# Design review of a minibinder against a Bacillus cereus group conserved domain protein

The site on this target, a conserved domain protein from the Bacillus cereus group, posed a mixed chemical problem. Its strands offered backbone groups for hydrogen bonding, while aromatic and aliphatic side chains lay among acidic and polar loops. A binder had to cover the greasy surface without leaving the neighbouring polar groups buried and unpaired.

Target sequence: MKEVTIREFIKGVNDKKNLRVILENDFLSMQSNKVLNLECRIGKIVINDWEVNIKNCKILTVEKEYIITDDYSNTKLIVYPSV

Starting binder, 73 residues: SEEAIAELRNRRIVELLKRQTITFGPIYEEIIKKIMGKTKEELISDVKEIAKEHGASVKVFIPEVTEEDVKNQ

The predicted pose of the binder on its target:
Amino acid sequence: MKEVTIREFIKGVNDKKNLRVILENDFLSMQSNKVLNLECRIGKIVINDWEVNIKNCKILTVEKEYIITDDYSNTKLIVYPSV
Amino acid sequence: SEEAIAELRNRRIVELLKRQTITFGPIYEEIIKKIMGKTKEELISDVKEIAKEHGASVKVFIPEVTEEDVKNQ
């Protein structure tokens, strides 16, 4: 795995089609429908109508996926191409 | 008792959701509002319905809580 900046993440997802998002923690694994809109704001990602707080997170990349995580919780946000 | 177990289980889920740094603010707030007083099956159904309203599918992992856990709190 390799850590990337928010700018590298945005560049990597802006030229991809058919993205999907999974949020996982100890209570649930929640997978979005096809992502039609993904925006980055200060400390937040907006995915369709989801507003996700990513303050104090690191972004990792492996293969074609991005994993947004922090050091404190067992939660991760996975952004990946569906097709 | 089953009621005490269910209450501790639901309280632990609420605490887990509240301490997350990566959050779906509105979705988590909806879950937290509906969670107390629910059975396992009611909770799973409610979370799936909330996820569907926000354009998602979900698998729910219910933590196991025992009478020993209740005694130790």

All structures and outcomes here were computed, and none was confirmed by experiment. Each variant was built on the current lead, initially the starting binder, and every replacement was in the binder.

1. Q20L, L43R and K59L were made together. Loop residue Gln20 had hydrogen-bonded to target Thr75, Leu43 in helix 3 had touched target Phe27, and strand residue Lys59 had paired backbones with target Ser29. Next to the current lead, this variant was predicted to bind far worse. No reliable pose emerged. Placing a charge at hydrophobic position 43 may have been costly, but that replacement was not isolated.

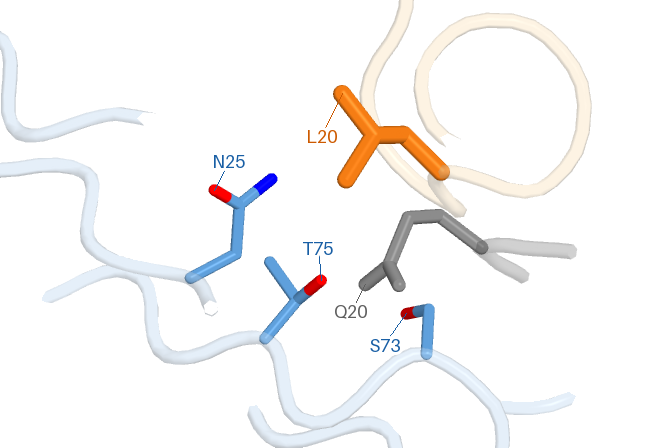
Q20L near target Asn25, Ser73 and Thr75, with the old side chain gray, the new one orange and target residues blue. These views use one predicted model apiece and draw its polar contacts as dashes; the text counts only contacts that most of the models share.

2. I13L and L16I changed helix 1 residues that lay against target Phe27 and Asp26, respectively. In the loop, T23F replaced a marginal contact, and F24I replaced a ring touching target Leu23, Met30, Trp50, Val52 and Leu77. With these in place, the target was engaged about as well as by the current lead in the prediction. Ile24 kept only the first three partners, while Phe23 paired backbones with target Asn53, perhaps compensating.

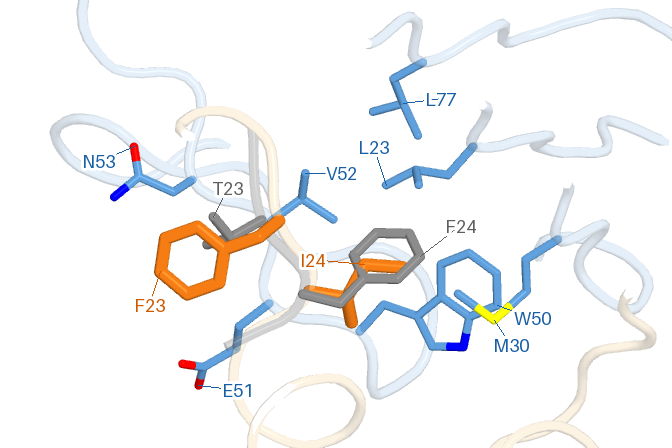
F24I and T23F with target Leu23, Met30, Trp50, Val52, Asn53 and Leu77.

3. I22V shortened a loop side chain nestled against target Cys57, Ile68, Thr69 and Thr75, and G55Q replaced a loop glycine bonded to target Asn33. Computed scoring placed the pair roughly level with the current lead. Val22 traded that packing for a backbone hydrogen bond to target Asn53. Gln55 retained the glycine's bonds, presumably because they required only backbone atoms.

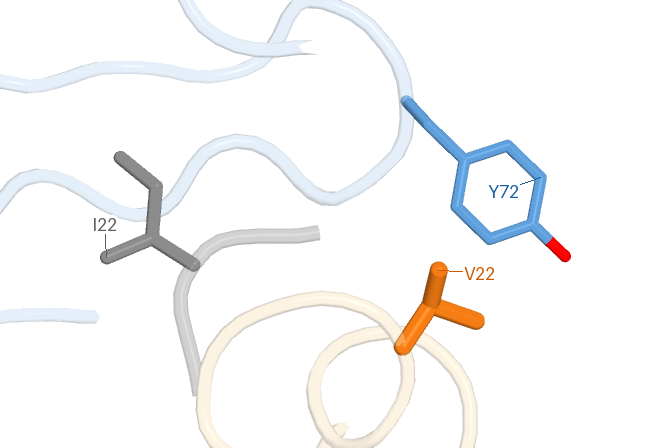
I22V near target Tyr72, with the old binder laid onto the new pose.

4. T21N, I22T and F24L altered the loop where Thr21 had hydrogen-bonded to target Asp70 and Ile22 and Phe24 had made their hydrophobic contacts. Against the current lead, the variant about tied on predicted affinity. Positions 21 and 22 largely let go, while Leu24 still reached target Leu23, Met30 and Trp50. New contacts from binder Leu16 and Gln20 may have offset the losses.

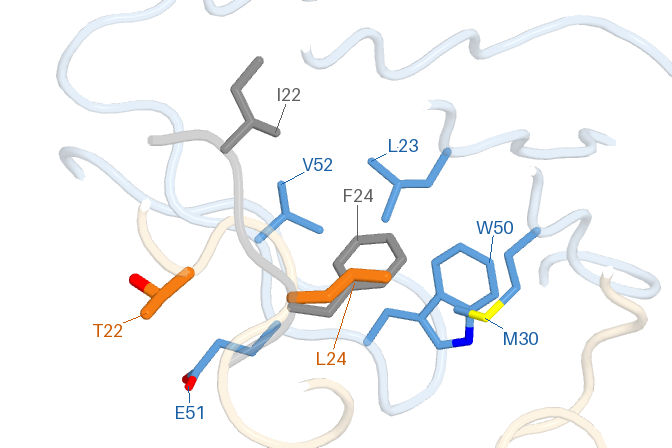
I22T and F24L near target Leu23, Met30 and Trp50, with the old binder laid onto the new pose.

5. F24M and I27Q replaced two residues, in the loop and helix 2, that had shared target Met30 and Trp50. When they were introduced, predicted binding was left essentially unchanged. Met24 held both partners and target Leu23, whereas Gln27 only grazed the surface. A flexible hydrophobic chain apparently covered this patch adequately.

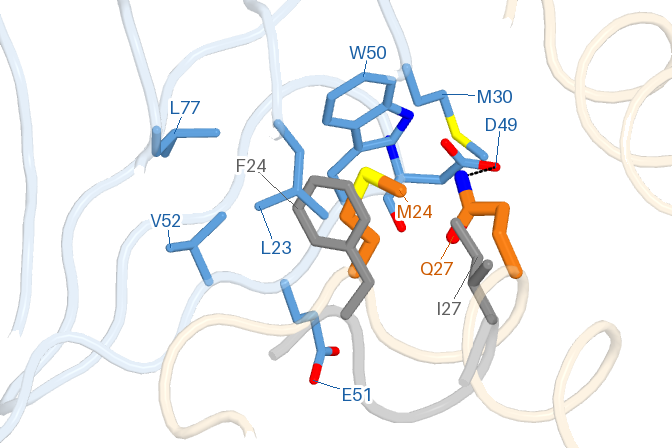
F24M and I27Q with target Leu23, Met30, Asp49 and Trp50.

6. T21Q lengthened the residue bonded to target Asp70, and F61H replaced a strand residue whose ring spanned target Asp26 through Ser29. Against the target, this form was predicted to perform on a par with the current lead. Gln21 stayed on target Asp70 and paired backbones with target Asn53. His61 covered less surface but kept its backbone bond to target Phe27, so gains and losses may have balanced.

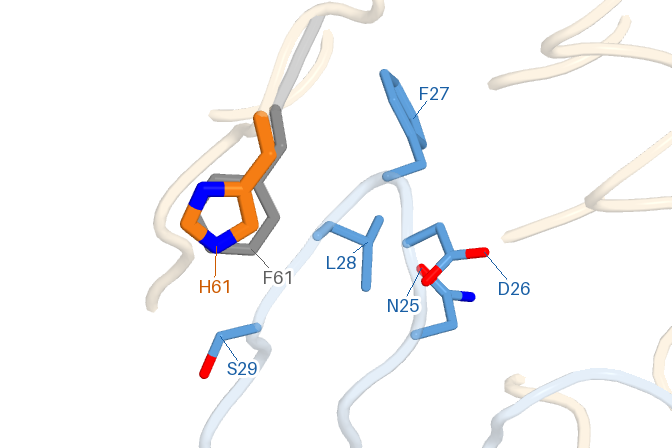
F61H beside target Asn25 through Ser29.

7. T23D changed a loop residue that had skimmed target Glu51, Val52 and Asn53, and S57V changed a strand residue paired with target Gln31. Next to the current lead, the variant was expected to bind about equally well. Asp23 gained a backbone bond to target Asn53, and Val57 preserved the pairing, consistent with valine's preference for strands.

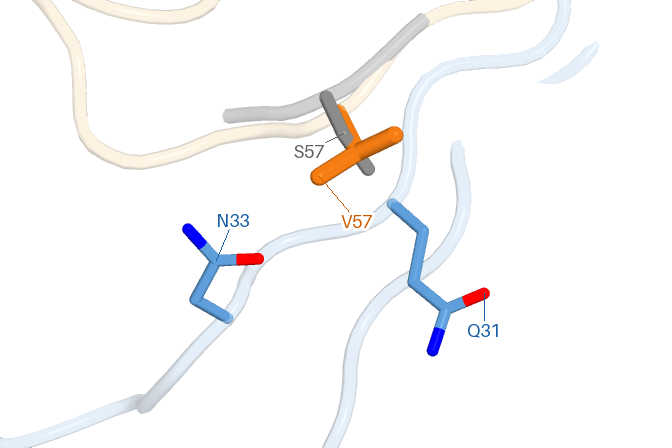
S57V with target Gln31 and Asn33.

8. F24Y added a hydroxyl to the ring on the target's Trp50 patch. It came with A51K in helix 3, where alanine had brushed target Met30, and V58L in the strand, where valine had rested on target Leu28 and Met30. With these in place, modelled engagement was far worse than by the current lead. The complex could not be placed confidently. Crowding by three larger side chains around target Met30 was one possible cause.

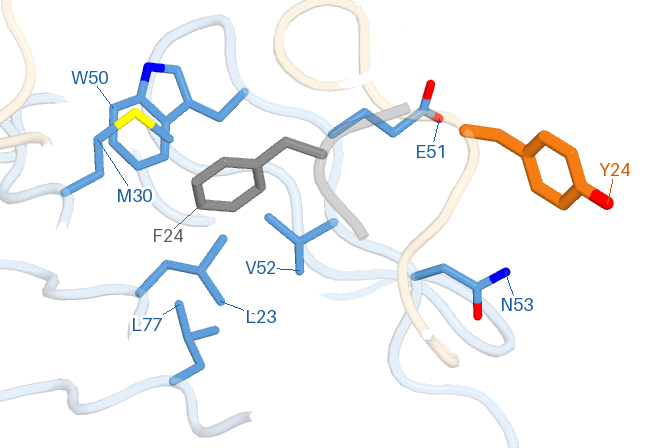
F24Y near target Leu23, Met30, Trp50 and Leu77, with the variant laid onto the earlier design's pose.

9. I13L, I22T and F61H recombined earlier replacements. Ile13 and Phe61 had both touched target Phe27, and Ile22 the patch around target Ile68. Computed scoring placed the combination below the current lead. Leu13 kept its contact, but Thr22 and His61 lost their packing. Each replacement had appeared in a neutral variant, suggesting that loosening the loop and strand together cost more than loosening either.

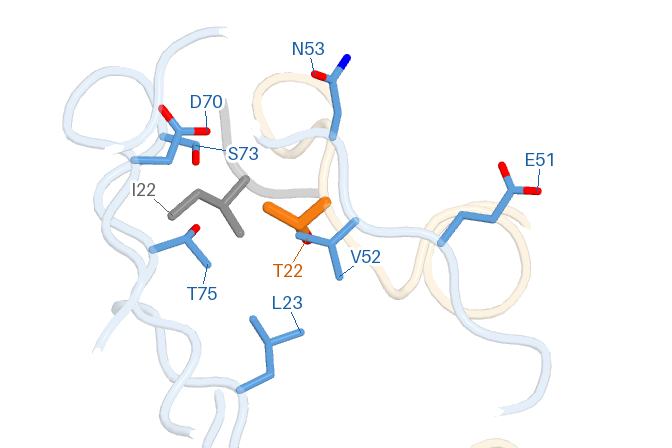
I22T with target Val52, Asn53, Asp70 and Thr75.

10. L16Y, F24Y, V58I and F61R changed residues whose target partners had included Asp26, Trp50, Leu28 and Phe27, respectively. Against the current lead, the variant lost on predicted affinity. Tyr16 and Arg61 added hydrogen bonds to the target backbone, and Ile58 kept valine's partners. However, Tyr24 missed target Val52 and Leu77, and binder Leu43 and Val47 both left target Phe27. The polar gains may not have repaid the lost hydrophobic cover.

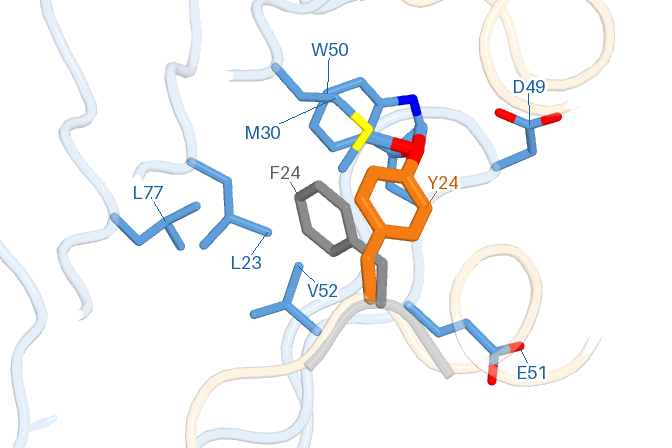
F24Y with target Leu23, Met30, Trp50, Val52 and Leu77.

11. L16I, F24K and F61R revisited the residues lying on target Asp26, Trp50 and Phe27. When they were introduced into the current lead, still the starting binder, computed binding was essentially unchanged. Ile16 spread across target Asn25 through Phe27, and Arg61 stayed on target Phe27. Lys24 exchanged its hydrophobic contacts for a backbone bond to target Glu51, implying that the ring mattered less than its many neighbours had suggested.

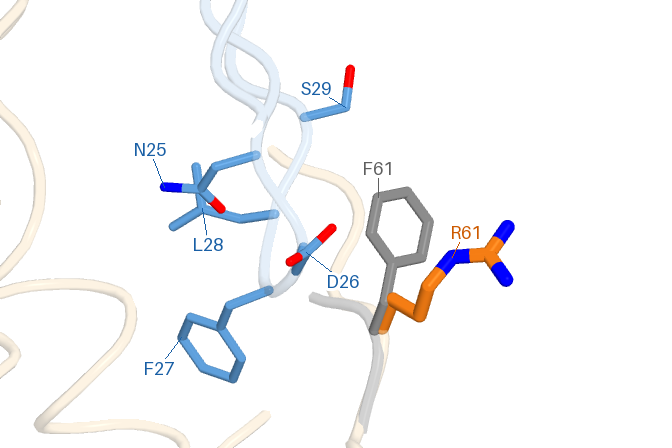
F61R beside target Asn25 through Ser29.

12. L16I, I27E, E29K and A56K came together. Leu16 had touched target Asp26, Ile27 and strand residue Ala56 had lain on target Met30 and Trp50, and Glu29 in helix 2 had no steady partner. Against the target, this form was predicted to perform better than the current lead, and all four replacements were carried forward. Lys56 stretched along target Met30, Gln31, Ser32 and Trp50 and formed a salt bridge with target Asp49. Glu27 hydrogen-bonded to target Trp50 despite the nearby negative charge of Asp49, and Ile16 added target Asn25. Lysine's long hydrocarbon stem and positive tip plausibly suited this greasy patch with an acidic rim, though its share was not isolated.

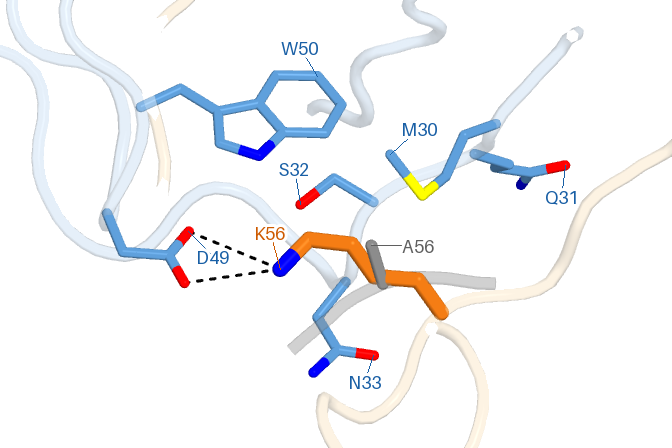
A56K with target Met30, Gln31, Ser32, Asp49 and Trp50.

13. I13L and I16V altered the helix facing target Asn25 through Phe27. G25V replaced a loop glycine lightly touching target Asp49 and Trp50, and K59A shortened the residue paired with target Ser29. Next to the current lead, the variant was predicted to bind far worse. Without a dependable pose, contacts could not explain why. Valine may have strained the loop, or alanine may have weakened the strand.

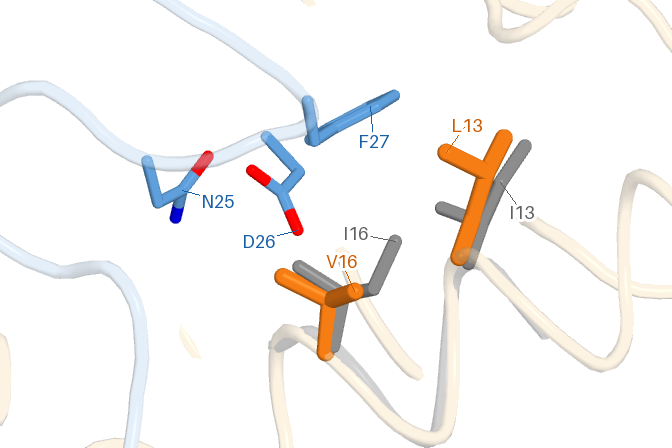
I16V and I13L with target Asn25, Asp26 and Phe27.

14. G25P replaced the same glycine near target Asp49 and Trp50, and K33P changed a helix 2 residue with no steady target contact. With both in place, the target was engaged better than by the current lead in the prediction, and both were kept. Pro25 settled against target Leu23 and Trp50, binder Thr23 bonded to the backbone of target Glu51, and binder Ile22 regained target Ile68. Proline probably supplied a compact hydrophobic surface while stiffening the loop. Pro33 stayed off the target, although an indirect contribution remained possible.

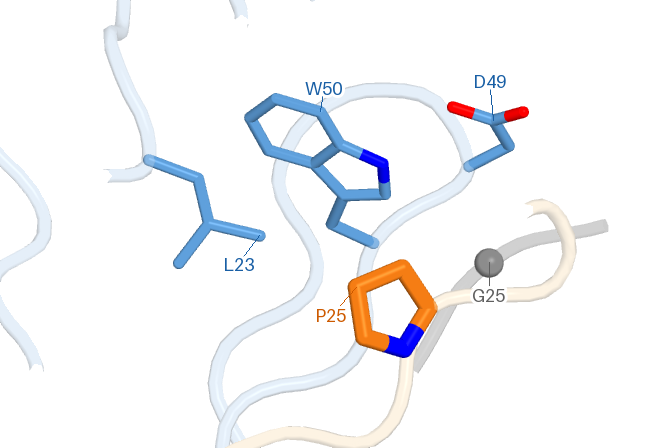
G25P with target Leu23, Asp49 and Trp50.

15. T21Q changed a loop residue that by now only brushed target Asp70 and Ser73. I35V and I44V trimmed residues in helices 2 and 3 that had no stable target partner. Computed scoring placed the variant above the current lead, and all three were carried forward. Gln21 rested on target Ser73, and binder Thr23 gained target Val52, while neither valine engaged the target. Glutamine's reach may have helped, but T21Q had also appeared in a neutral variant, so the altered loop or helix packing could have mattered.

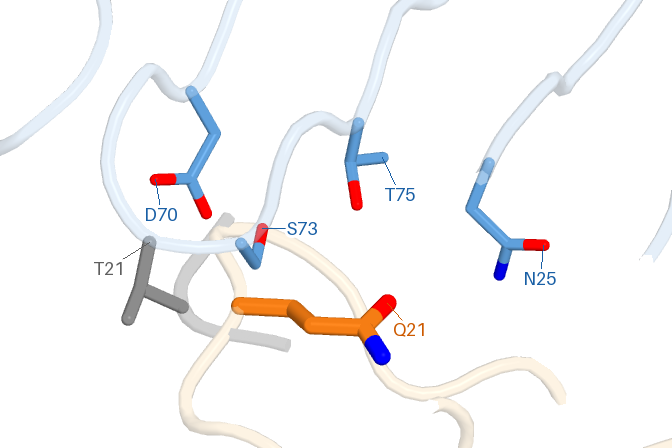
T21Q with target Asn25, Asp70, Ser73 and Thr75.

16. I13V, E27Y, K59M and F61M were combined. Ile13 and Phe61 had touched target Phe27, Glu27 had bonded to target Trp50, and Lys59 had paired with target Ser29. Against the current lead, the variant lost heavily on predicted affinity. Val13 kept its contact and both methionines kept their backbone bonds, but Tyr27 disengaged. Binder Ile22 and Thr23 also lost their bonds to target Asn53 and Glu51, suggesting that the disturbance spread into the loop.

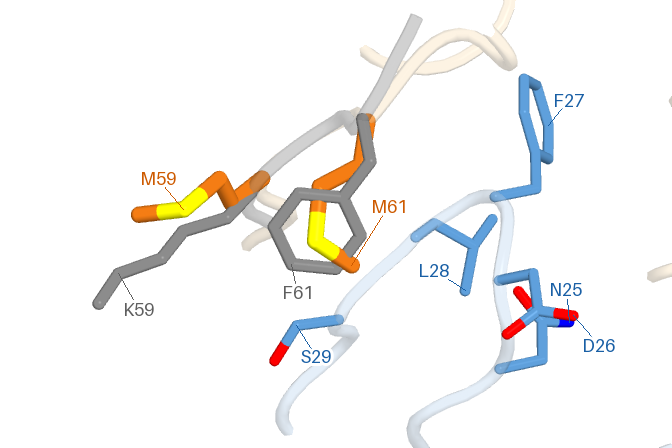
F61M and K59M beside target Asn25 through Ser29.

17. Q20K and H54Q changed two peripheral residues. Gln20 had skimmed target Asp70, Tyr72 and Ser73, and His54 in helix 3 had skimmed target Asp49. When they were introduced, predicted binding was greatly weakened. Neither new side chain found a firm partner. The backbone bond to target Asn53 moved from binder Ile22 to Gln21, and binder Pro25 left target Leu23. The loop may have slipped out of register, since the faint original contacts hardly explained so large a loss.

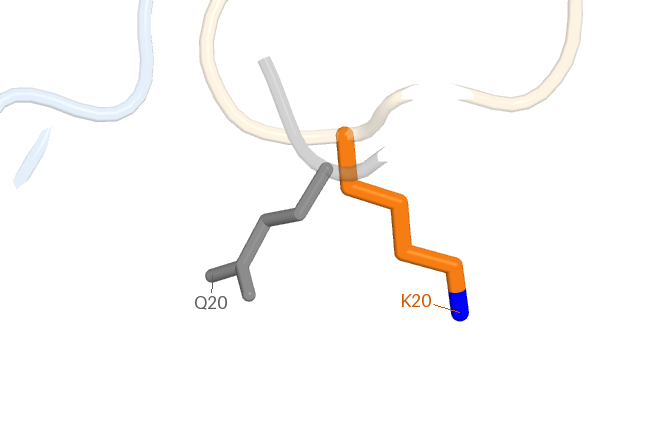
Q20K with the old binder laid onto the new pose and no target residue close enough to be drawn.

18. Q21K and S57D accompanied two reversions, P25G and K56A. Gln21 had touched target Ser73, Pro25 had covered target Leu23 and Trp50, Lys56 had bridged to target Asp49, and Ser57 had paired with target Gln31. Against the target, this form was predicted to perform far worse than the current lead. The pose shifted, and Lys21 formed a salt bridge with target Asp70. However, Gly25 lost the packing, Ala56 the bridge and Asp57 the strand pairing, which together apparently outweighed the new charge pair.

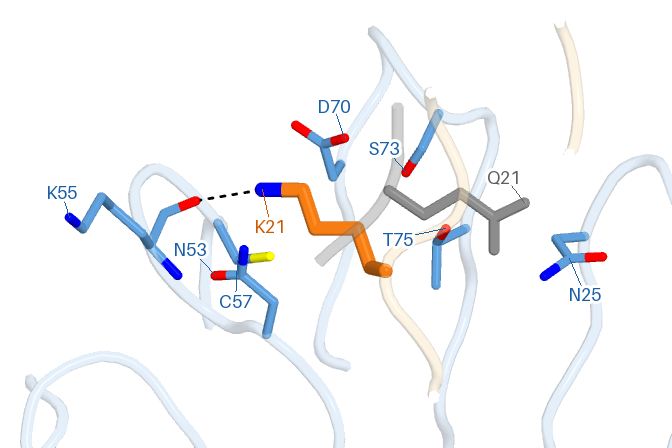
Q21K with target Asn53, Lys55, Cys57, Asp70 and Ser73.

19. E27W, G55L and V58Q replaced the glutamate bonded to target Trp50, the glycine bonded to target Asn33 and the valine on target Leu28 and Met30. Next to the current lead, the variant was expected to bind far worse. No trustworthy pose was obtained. A polar amide facing hydrophobic residues was a plausible liability, as was the added bulk at the other positions.

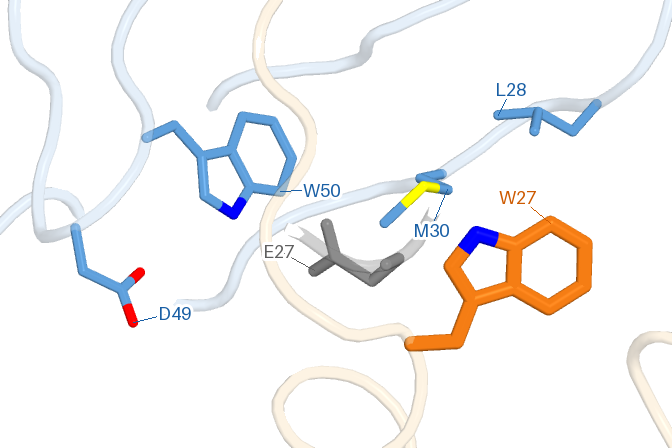
E27W with target Leu28, Met30, Asp49 and Trp50.

The best design was variant 15, carrying L16I, T21Q, G25P, I27E, E29K, K33P, I35V, I44V and A56K. Its interface was modelled confidently, and it was predicted to bind far better than the starting binder.

Final sequence: SEEAIAELRNRRIVEILKRQQITFPPEYKEIIPKVMGKTKEELVSDVKEIAKEHGKSVKVFIPEVTEEDVKNQ

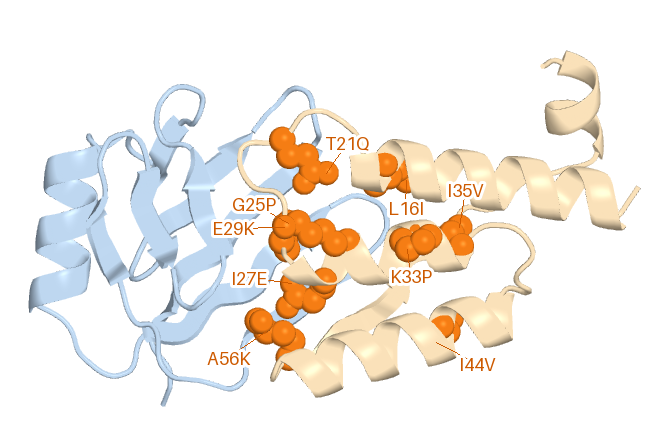
The whole final complex, with the target pale blue, the binder pale orange and side chains that differ from the start as orange spheres.

The predictions favored a binder whose residues 55 to 61 paired backbones with target Asn33, Gln31, Ser29 and Phe27. Hydrophobic side chains at binder positions 13, 16, 17, 47, 60 and 61 surrounded target Phe27, and a compact valine at 58 met target Leu28 and Met30. Around target Trp50, they favored binder Pro25 for packing, a hydrogen-bond acceptor at 27 and a lysine at 56 that could reach target Asp49. The preferred loop placed glutamine at 21 against target Ser73 and isoleucine at 22 against target Cys57 and Ile68, with its backbone bonded to target Asn53. Binder position 24 accepted varied side chains and was not among the final contacts.

The predictions disfavored loosening binder positions 22 and 61 together, placing arginine at 43 or aspartate at 57, and using tyrosine at 24, valine at 25 or large aromatics at 27. Every variant that replaced binder Gln20, Val58 or Lys59 also fell behind. Because all replacements were made in groups, these preferences applied to combinations and remained unproven for any single residue.